The target is a DUF7053 domain-containing protein from Leotiomycetes.

Target sequence: MPRAAHTYNNSCPIPQNLSNTSVIAALHRHENLFTLQPLVSSYHEISSASDPDPDPYFDASGSPIKTYEVTENVVIVPGIGKWGTHAITTILYFQDVADGVKSRAITTGVVVRASFTVNKSDGSSLVRSDDDMETSSHSSSTLSESATVECSSLLMPFVKWSMERAHQDICRKLVEKIASEQ

Starting nanobody (both chains numbered sequentially): EVQLVESGGGLVQPGGSLRLSCAASGVDLSGWGAGWFRQAPGKGREFVATHQTIDGETRTNYADSVKGRFTISRDNAGNSVYLQMNSLRAEDTAVYYCLFPKVRSILYVALYEYWGQGTQVTVSS

The two are predicted to dock like this:
């Protein structure tokens, strides 16, 4: 069966009360990312040495890859508690980079590769003119996400819209989570 | 236990109509996606139509080969999905399958799916 892929790009501003360094440090605490997924019921770190086929998406000479098993319970029969749920397990790989983090998530039949990057202001956000001796500067740093989903072409119609909807707010939700924990 | 029952298939002449139904029992599929897929002899399974609601917005999609002829719909409770097939052609001959996927995605895609057993549609003079 042919597979299909689709890429999403998103960004949001980083509020002035958050430094770029603090956002990057928060991205390196990987639970901040995968606990954004609703219905995560449990997670734990597992041995990262077991990736038998290195993904060129990750930098082989970069930081070590941390690996997690994450479980979400899906309600199948409502009203009978855990007896009416089904568990879905996803394997998540994270590699820290200087300005953010890279991730790869594998669930049965679906692969998501994502990169979160803190983009520093290039200085163009500084407001200074010959007529104004004050320097007015606000951090215009942004948190950006680039994510690619790969799955069966049969399932892509469902996955594409669900990911589009969920990912349009992912950077904002992550920034809000980080800010609330300071 | 969970059951999906497809019905409405059969033999029909070109230009005719059929209405396929797929009913779920033993599970609440409200909020899940729904779709119809088909497999012609000697071919892979292909997309026909999808029905999905996210945050109160509903979208339907159709394969180009069936647009304007087929209509997907869903009952108010969401546990049944239908495919109205009009102006049937010989190339519509296939086993038709319903699907109810649950897709949750943020960092990763959590996917769970129920497939029906299939119902035969044969379009022949």
């Amino acid at each position: 069966m042919p597979r299909a892929a689709h890429t999403y790009n998103n960004s949001c501003p980083i509020p002035q009360n958050l430094s770029n360094t603090s956002v990057i440090a928060a991205l390196h605490r990987h639970e901040n990312l995968f606990t954004l997924q609703p219905l995560v019921s449990s997670y734990h770190e597992i041995s990262s040495a077991s990736d038998p086929d290195p993904d060129p998406y990750f930098d082989a000479s970069g930081s070590p890859i941390k690996t997690y098993e994450v479980t979400e319970n899906v309600v199948i029969v409502p009203g009978i508690g855990k007896w009416g749920t089904h568990a879905i397990t996803t394997i998540l790989y994270f590699q820290d980079v200087a300005d953010g983090v890279k991730s790869r998530a594998i669930t049965t039949g679906v692969v998501v590769r994502a990169s979160f990057t803190v983009n520093k202001s290039d200085g163009s956000s500084l407001v200074r003119s010959d007529d104004d001796m004050e320097t007015s500067s606000h951090s215009s740093s942004t948190l950006s996400e680039s994510a690619t989903v790969e799955c069966s072409s049969l399932l892509m119609p469902f996955v594409k819209w669900s990911m589009e909807r969920a990912h349009q707010d992912i950077c904002r939700k992550l920034v809000e989570k980080i800010a609330s924990e300071q | 236990e969970v059951q999906l029952v497809e019905s409405g298939g059969g033999l029909v002449q070109p230009g005719g109509s059929l209405r396929l139904s797929c009913a779920a029992s033993g599970v609440d599929l409200s909020g899940w996606g729904a779709g119809w897929f088909r497999q012609a002899p000697g071919k892979g399974r292909e997309f026909v139509a999808t029905h999905q609601t996210i945050d109160g917005e509903t979208r339907t999609n159709y394969a180009d080969s069936v647009k304007g002829r087929f209509t997907i719909s869903r009952d108010n409770a969401g546990n049944s999905v239908y495919l109205q097939m009009n102006s049937l052609r010989a190339e519509d001959t296939a086993v038709y399958y319903c699907l109810f996927p649950k897709v949750r995605s943020i960092l990763y895609v959590a996917l769970y799916e129920y497939w029906g057993q299939g119902t035969q549609v044969t379009v022949s003079s």

Nothing was measured in the lab, so all structures and binding effects here are computed predictions.

## Design 1: position 112

The first design put histidine in place of the binder's Tyr112, a CDR3 residue resting on the target's His86 and Ile88. The substitution was predicted to be a wash. The smaller ring kept His86 but lost Ile88, apparently at little cost, and the starting nanobody remained the incumbent.

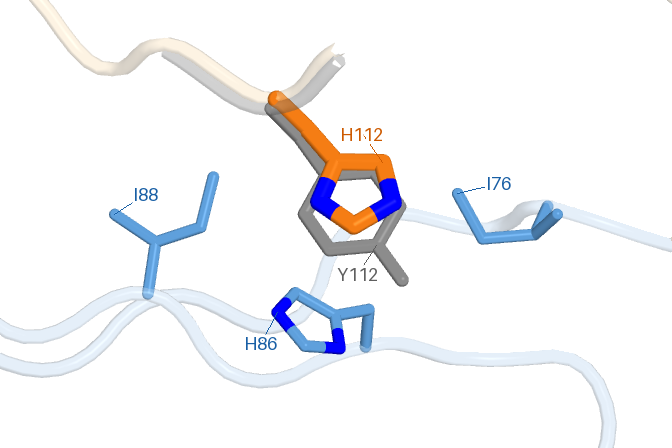
Histidine (orange) in place of Tyr112 (gray), with the target's Ile76, His86 and Ile88 (blue). Each close-up shows one of several predicted models, with close polar atoms joined by dashes; the text goes by what most predictions agree on, which may be fewer bonds.

## Design 2: position 112

Threonine in place of Tyr112 also removed the ring lying against the target's His86 and Ile88. The modelled interaction kept the strength of the incumbent, which stayed. Threonine only grazed the target's Val74 and Ile88, suggesting that the tyrosine had contributed little.

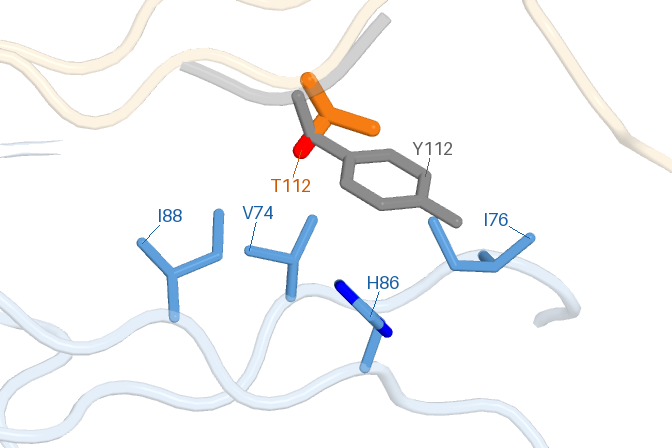
Threonine in place of Tyr112, with the target's Val74, Ile76, His86 and Ile88.

## Design 3: position 50

The binder's Thr50, in CDR2, touched the target's Phe158. When serine was introduced in its place, predicted binding held steady and the incumbent stood. Serine still reached Phe158, so threonine's methyl group seemed dispensable.

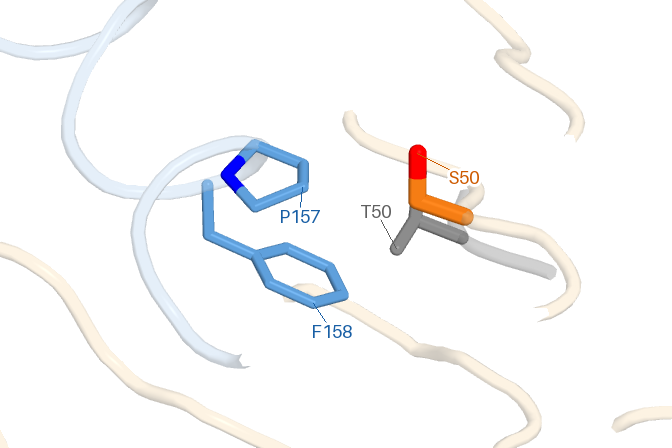
Serine in place of Thr50, with the target's Pro157 and Phe158.

## Design 4: position 28

Next came threonine in place of Asp28, a CDR1 residue that lay against the target's Pro78 and formed a backbone-to-backbone hydrogen bond with its Ile76. Binding-wise, the variant was predicted to be unchanged, and it was set aside. Threonine made no lasting target contact, so those interactions probably mattered little.

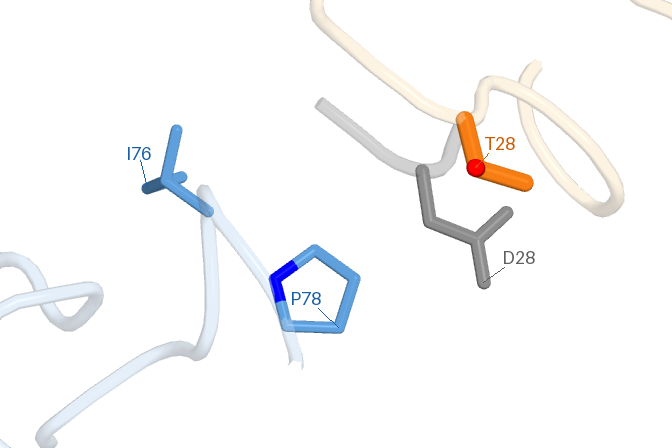
Threonine in place of Asp28, with the target's Ile76 and Pro78.

## Design 5: position 112

With isoleucine in place of Tyr112, a branched aliphatic group replaced the ring on the target's His86 and Ile88. Predicted binding rose, and this design became the incumbent.

Isoleucine kept both contacts and added the target's Val74, although the binder's Val103 came away from the target's Phe158. A branched, nonpolar side chain probably suited the valine and isoleucine on these target strands. Threonine was branched too, but smaller and polar, while neither ring had settled against Val74.

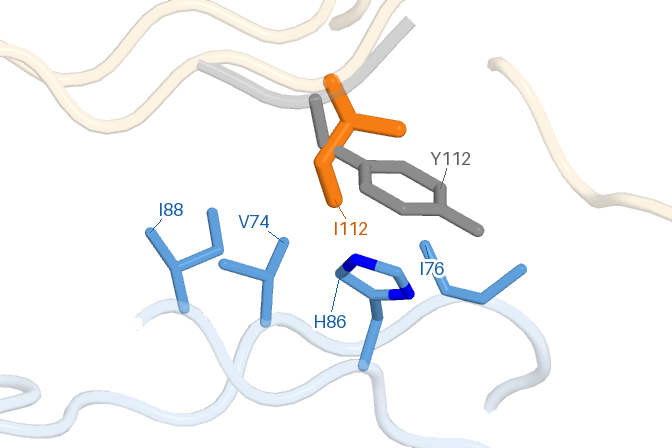
Isoleucine in place of Tyr112, with the target's Val74, Ile76, His86 and Ile88.

## Design 6: position 34

This design had serine in place of Ala34, a CDR1 residue that only brushed the target's Phe158. The model rated it a wash, and it was not kept. Serine was just as marginal a contact, its hydroxyl apparently finding no target partner.

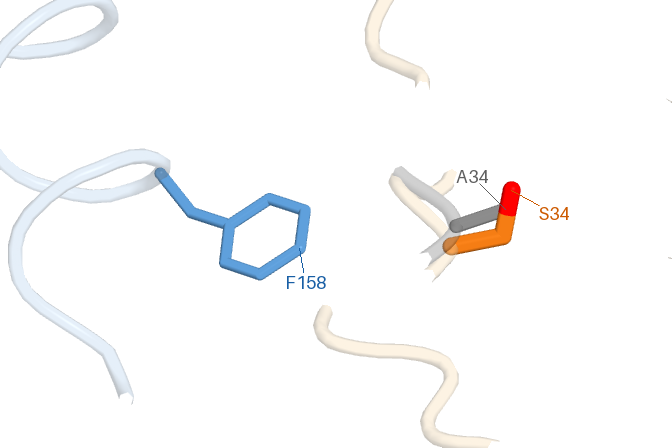
Serine in place of Ala34, with the target's Phe158.

## Design 7: position 57

Aspartate in place of Glu57 shortened a CDR2 side chain that leaned on the target's Trp161 and formed a salt bridge with its Arg165. The computed interaction matched the incumbent's strength, so the glutamate stayed. Both contacts survived, presumably because the flexible arginine could meet either acid.

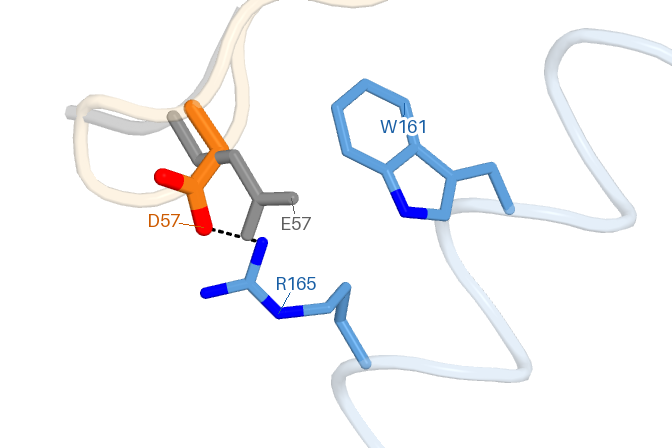
Aspartate in place of Glu57, with the target's Trp161 and Arg165.

## Design 8: positions 107, 109 and 110

CDR3 received tryptophan in place of Leu107, tyrosine in place of Val109 and tyrosine in place of Ala110. Leu107 had nestled among the target's Leu33, Phe34, Leu92, Phe94 and Phe116. Val109 had touched the target's Val110, Val159 and Met163, with a backbone hydrogen bond to Thr107, and Ala110 had rested on the target's Ile88. With these substitutions, predicted binding declined, and none was kept.

The tryptophan left the leucine's pocket for the target's Leu36 and Ile170. The new Tyr109 traded Val159 for Val112 on the target, and Tyr110 added the target's Glu72, Val74 and Thr107. Losing the hydrophobic pocket to excess bulk was a plausible cause, but no single substitution could be blamed.

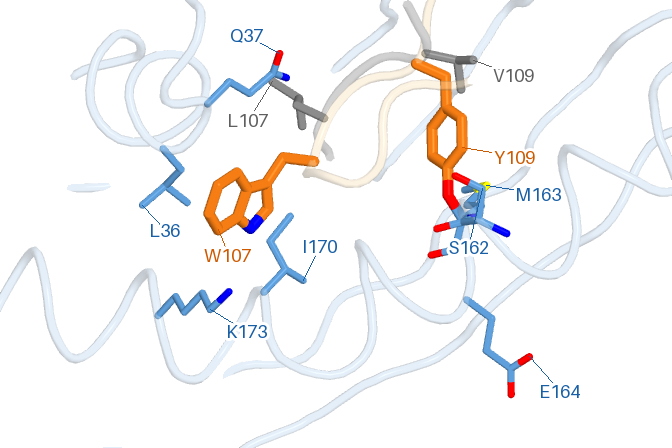
Tryptophan in place of Leu107 and tyrosine in place of Val109, with target residues including Leu36, Met163 and Ile170.

## Design 9: position 28

Phenylalanine went in place of Asp28, which in the starting design had met the target's Ile76 and Pro78. Predicted binding was unchanged, as was the incumbent. The backbone hydrogen bond and the proline contact both persisted. With acidic, small polar and aromatic residues faring alike, this position seemed permissive.

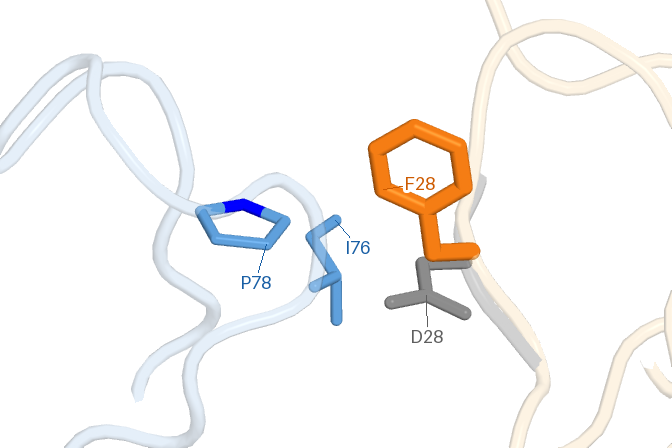
Phenylalanine in place of Asp28, with the target's Ile76 and Pro78.

## Design 10: position 54

Valine in place of Ile54 trimmed a CDR2 residue that sat against the target's Trp161, Ser162 and Arg165, with a backbone hydrogen bond to the arginine. Modelled binding stayed level, so isoleucine remained. Valine lost only Ser162, and the binder's Arg59 lost its salt bridge to the target's Glu164. Neither appeared essential.

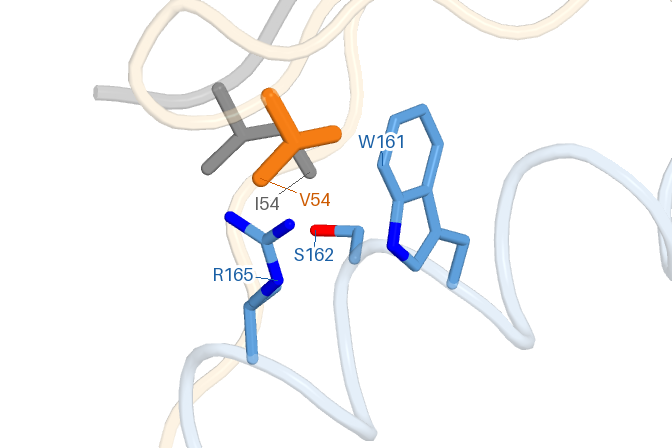
Valine in place of Ile54, with the target's Trp161, Ser162 and Arg165.

## Design 11: position 101

Here the substitution was isoleucine in place of Pro101, a CDR3 residue touching the target's Phe158. It was predicted to be an improvement and became part of the incumbent.

Isoleucine reached the target's Leu155 as well as Phe158. Neighbors shifted too: the binder's Val103 regained Phe158 but left Val159, and its Val109 gained the target's Val112 while losing the hydrogen bond to Thr107. Extra nonpolar surface may have helped, or removing proline's backbone constraint may have let the loop settle differently.

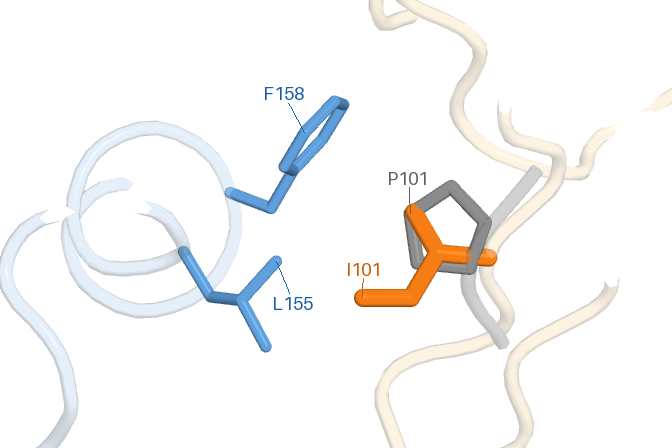
Isoleucine in place of Pro101, with the target's Leu155 and Phe158.

## Design 12: position 103

Isoleucine in place of Val103 enlarged a CDR3 side chain lying on the target's Phe158 and Ser162. The predicted interaction was about as strong as the incumbent's, and the valine stayed. The extra carbon found no new partner, which may explain the tie.

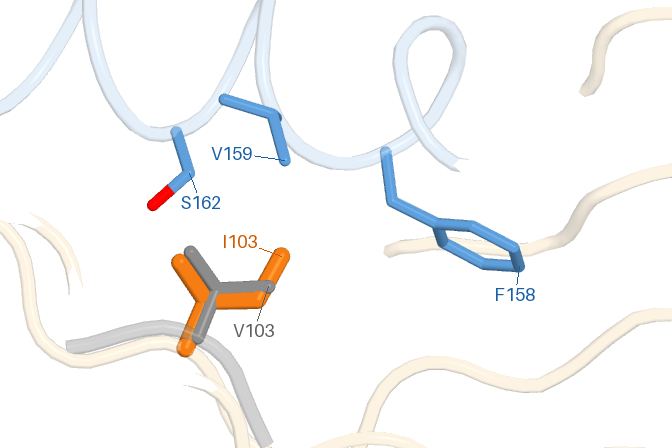
Isoleucine in place of Val103, with the target's Phe158, Val159 and Ser162.

## Design 13: position 114

The binder's Tyr114, at the end of CDR3, only skimmed the target's Ile76. When proline was introduced in its place, predicted binding declined sharply, and the design was dropped.

Proline had no stable target contact. The binder's Leu99 and Val103 both lost the target's Phe158, and its Arg104 lost Val74, despite some gains by CDR2 and the framework. So faint an original contact could hardly explain the decline. More likely, proline's rigid ring and missing amide hydrogen disturbed the base of the loop.

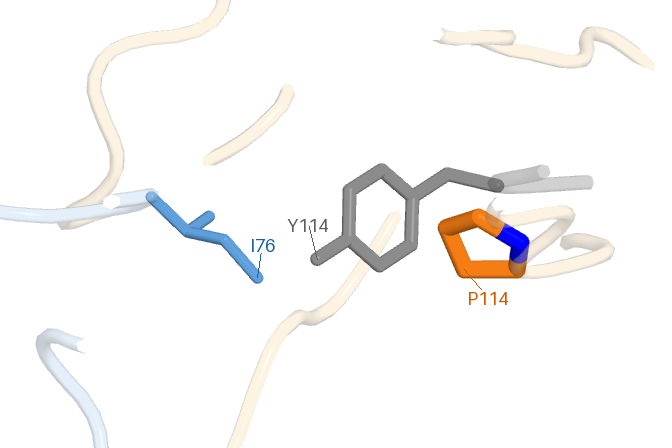
Proline in place of Tyr114, with the target's Ile76.

## Design 14: position 105

Aspartate in place of Ser105 changed a CDR3 residue hydrogen-bonded to the target's Ser162. Binding-wise, the variant was computed to be unchanged, and it was not adopted. Aspartate gave up that bond and lay against the target's Met163. Nearby backbone hydrogen bonds were both gained and lost, perhaps cancelling out.

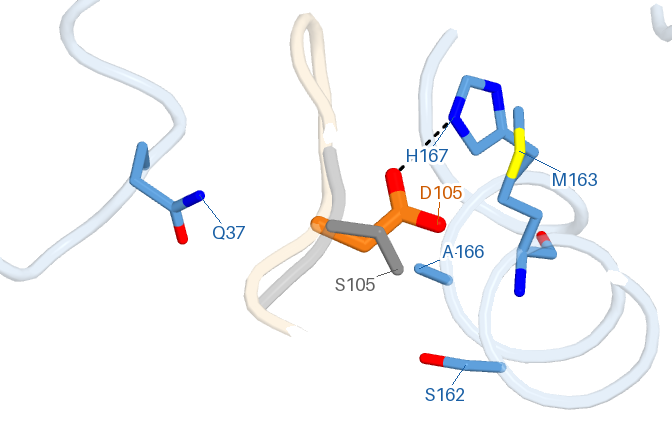
Aspartate in place of Ser105, with target residues including Ser162, Met163 and His167.

## Design 15: position 107

Phenylalanine went in place of Leu107, which occupied the pocket lined by the target's Leu33, Phe34, Leu92, Phe94 and Phe116. Expected binding stayed level, leaving the incumbent as it was. The ring retained all but Leu92, and its backbone hydrogen-bonded to the target's Gln37. The pocket seemed to accept a phenyl ring without rewarding it, whereas tryptophan, in the triple variant, had not stayed inside.

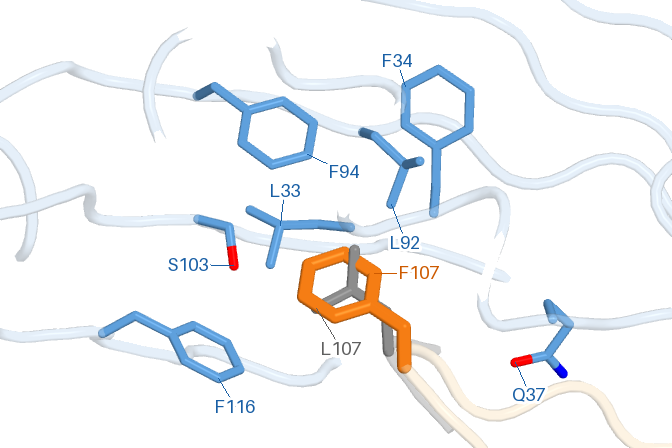
Phenylalanine in place of Leu107, with target residues including Leu33, Phe34, Phe94 and Phe116.

## Design 16: positions 102, 103 and 106

This design combined arginine in place of Lys102, isoleucine in place of Val103 and leucine in place of Ile106, all in CDR3. Lys102 had no consistent target contact, and Val103 touched the target's Phe158 and Ser162. Ile106 lay against the target's Leu36, Gln37 and Ile170, with backbone hydrogen bonds to Gln37 and His167. The combination was predicted to be an improvement and became the incumbent.

On the target, the arginine reached Val74, the isoleucine added Val159, and the leucine added Ala166 while keeping its predecessor's contacts. A closer nonpolar fit was a plausible reason. Isoleucine at 103 had been neutral alone, so the gain probably needed at least one of its companions, but neither was tested separately.

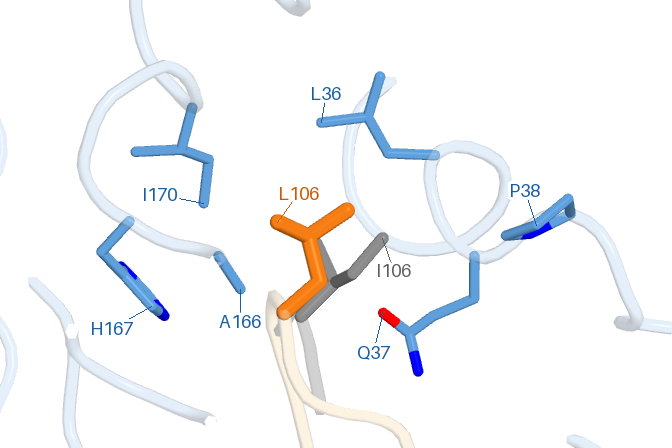
Leucine in place of Ile106, with target residues including Leu36, Gln37, Ala166 and Ile170.

## The resulting nanobody

Design 16 was the best overall: EVQLVESGGGLVQPGGSLRLSCAASGVDLSGWGAGWFRQAPGKGREFVATHQTIDGETRTNYADSVKGRFTISRDNAGNSVYLQMNSLRAEDTAVYYCLFIRIRSLLYVALIEYWGQGTQVTVSS

It carried Ile101, Arg102, Ile103, Leu106 and Ile112. Its predicted binding was far better than the starting nanobody's, and its interface was modelled with confidence.

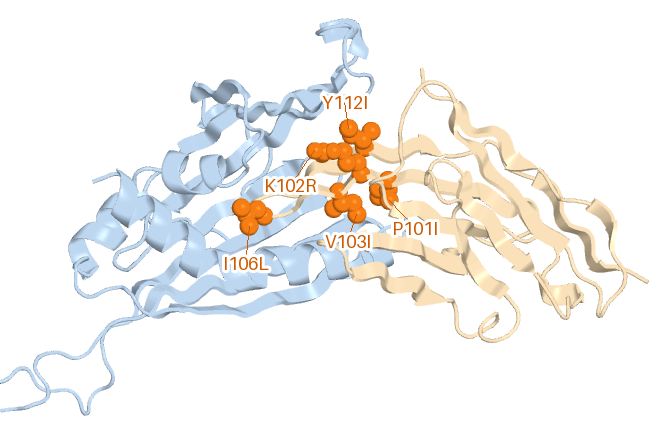
The final complex, with the target pale blue, the binder pale orange and the substituted side chains as orange spheres.

## What this target wants

The predictions favored a largely hydrophobic CDR3 with medium-sized side chains, and every retained substitution lay in that loop. Isoleucine suited binder position 112, against the target's Val74, His86 and Ile88, and position 101, against its Phe158. Leucine or phenylalanine suited 107, in the pocket around the target's Phe34, Phe94 and Phe116. Arg102, Ile103 and Leu106 were favored as a set.

In CDR2, the binder's Ile54, Asp55 and Glu57 covered the target's Trp161 and Arg165, where a branched nonpolar residue at 54 and either acid at 57 served. The substitutions tried at binder positions 28, 34, 50 and 105 made little difference. The predictions argued against loading 107, 109 and 110 with large aromatics together, and most strongly against proline at 114.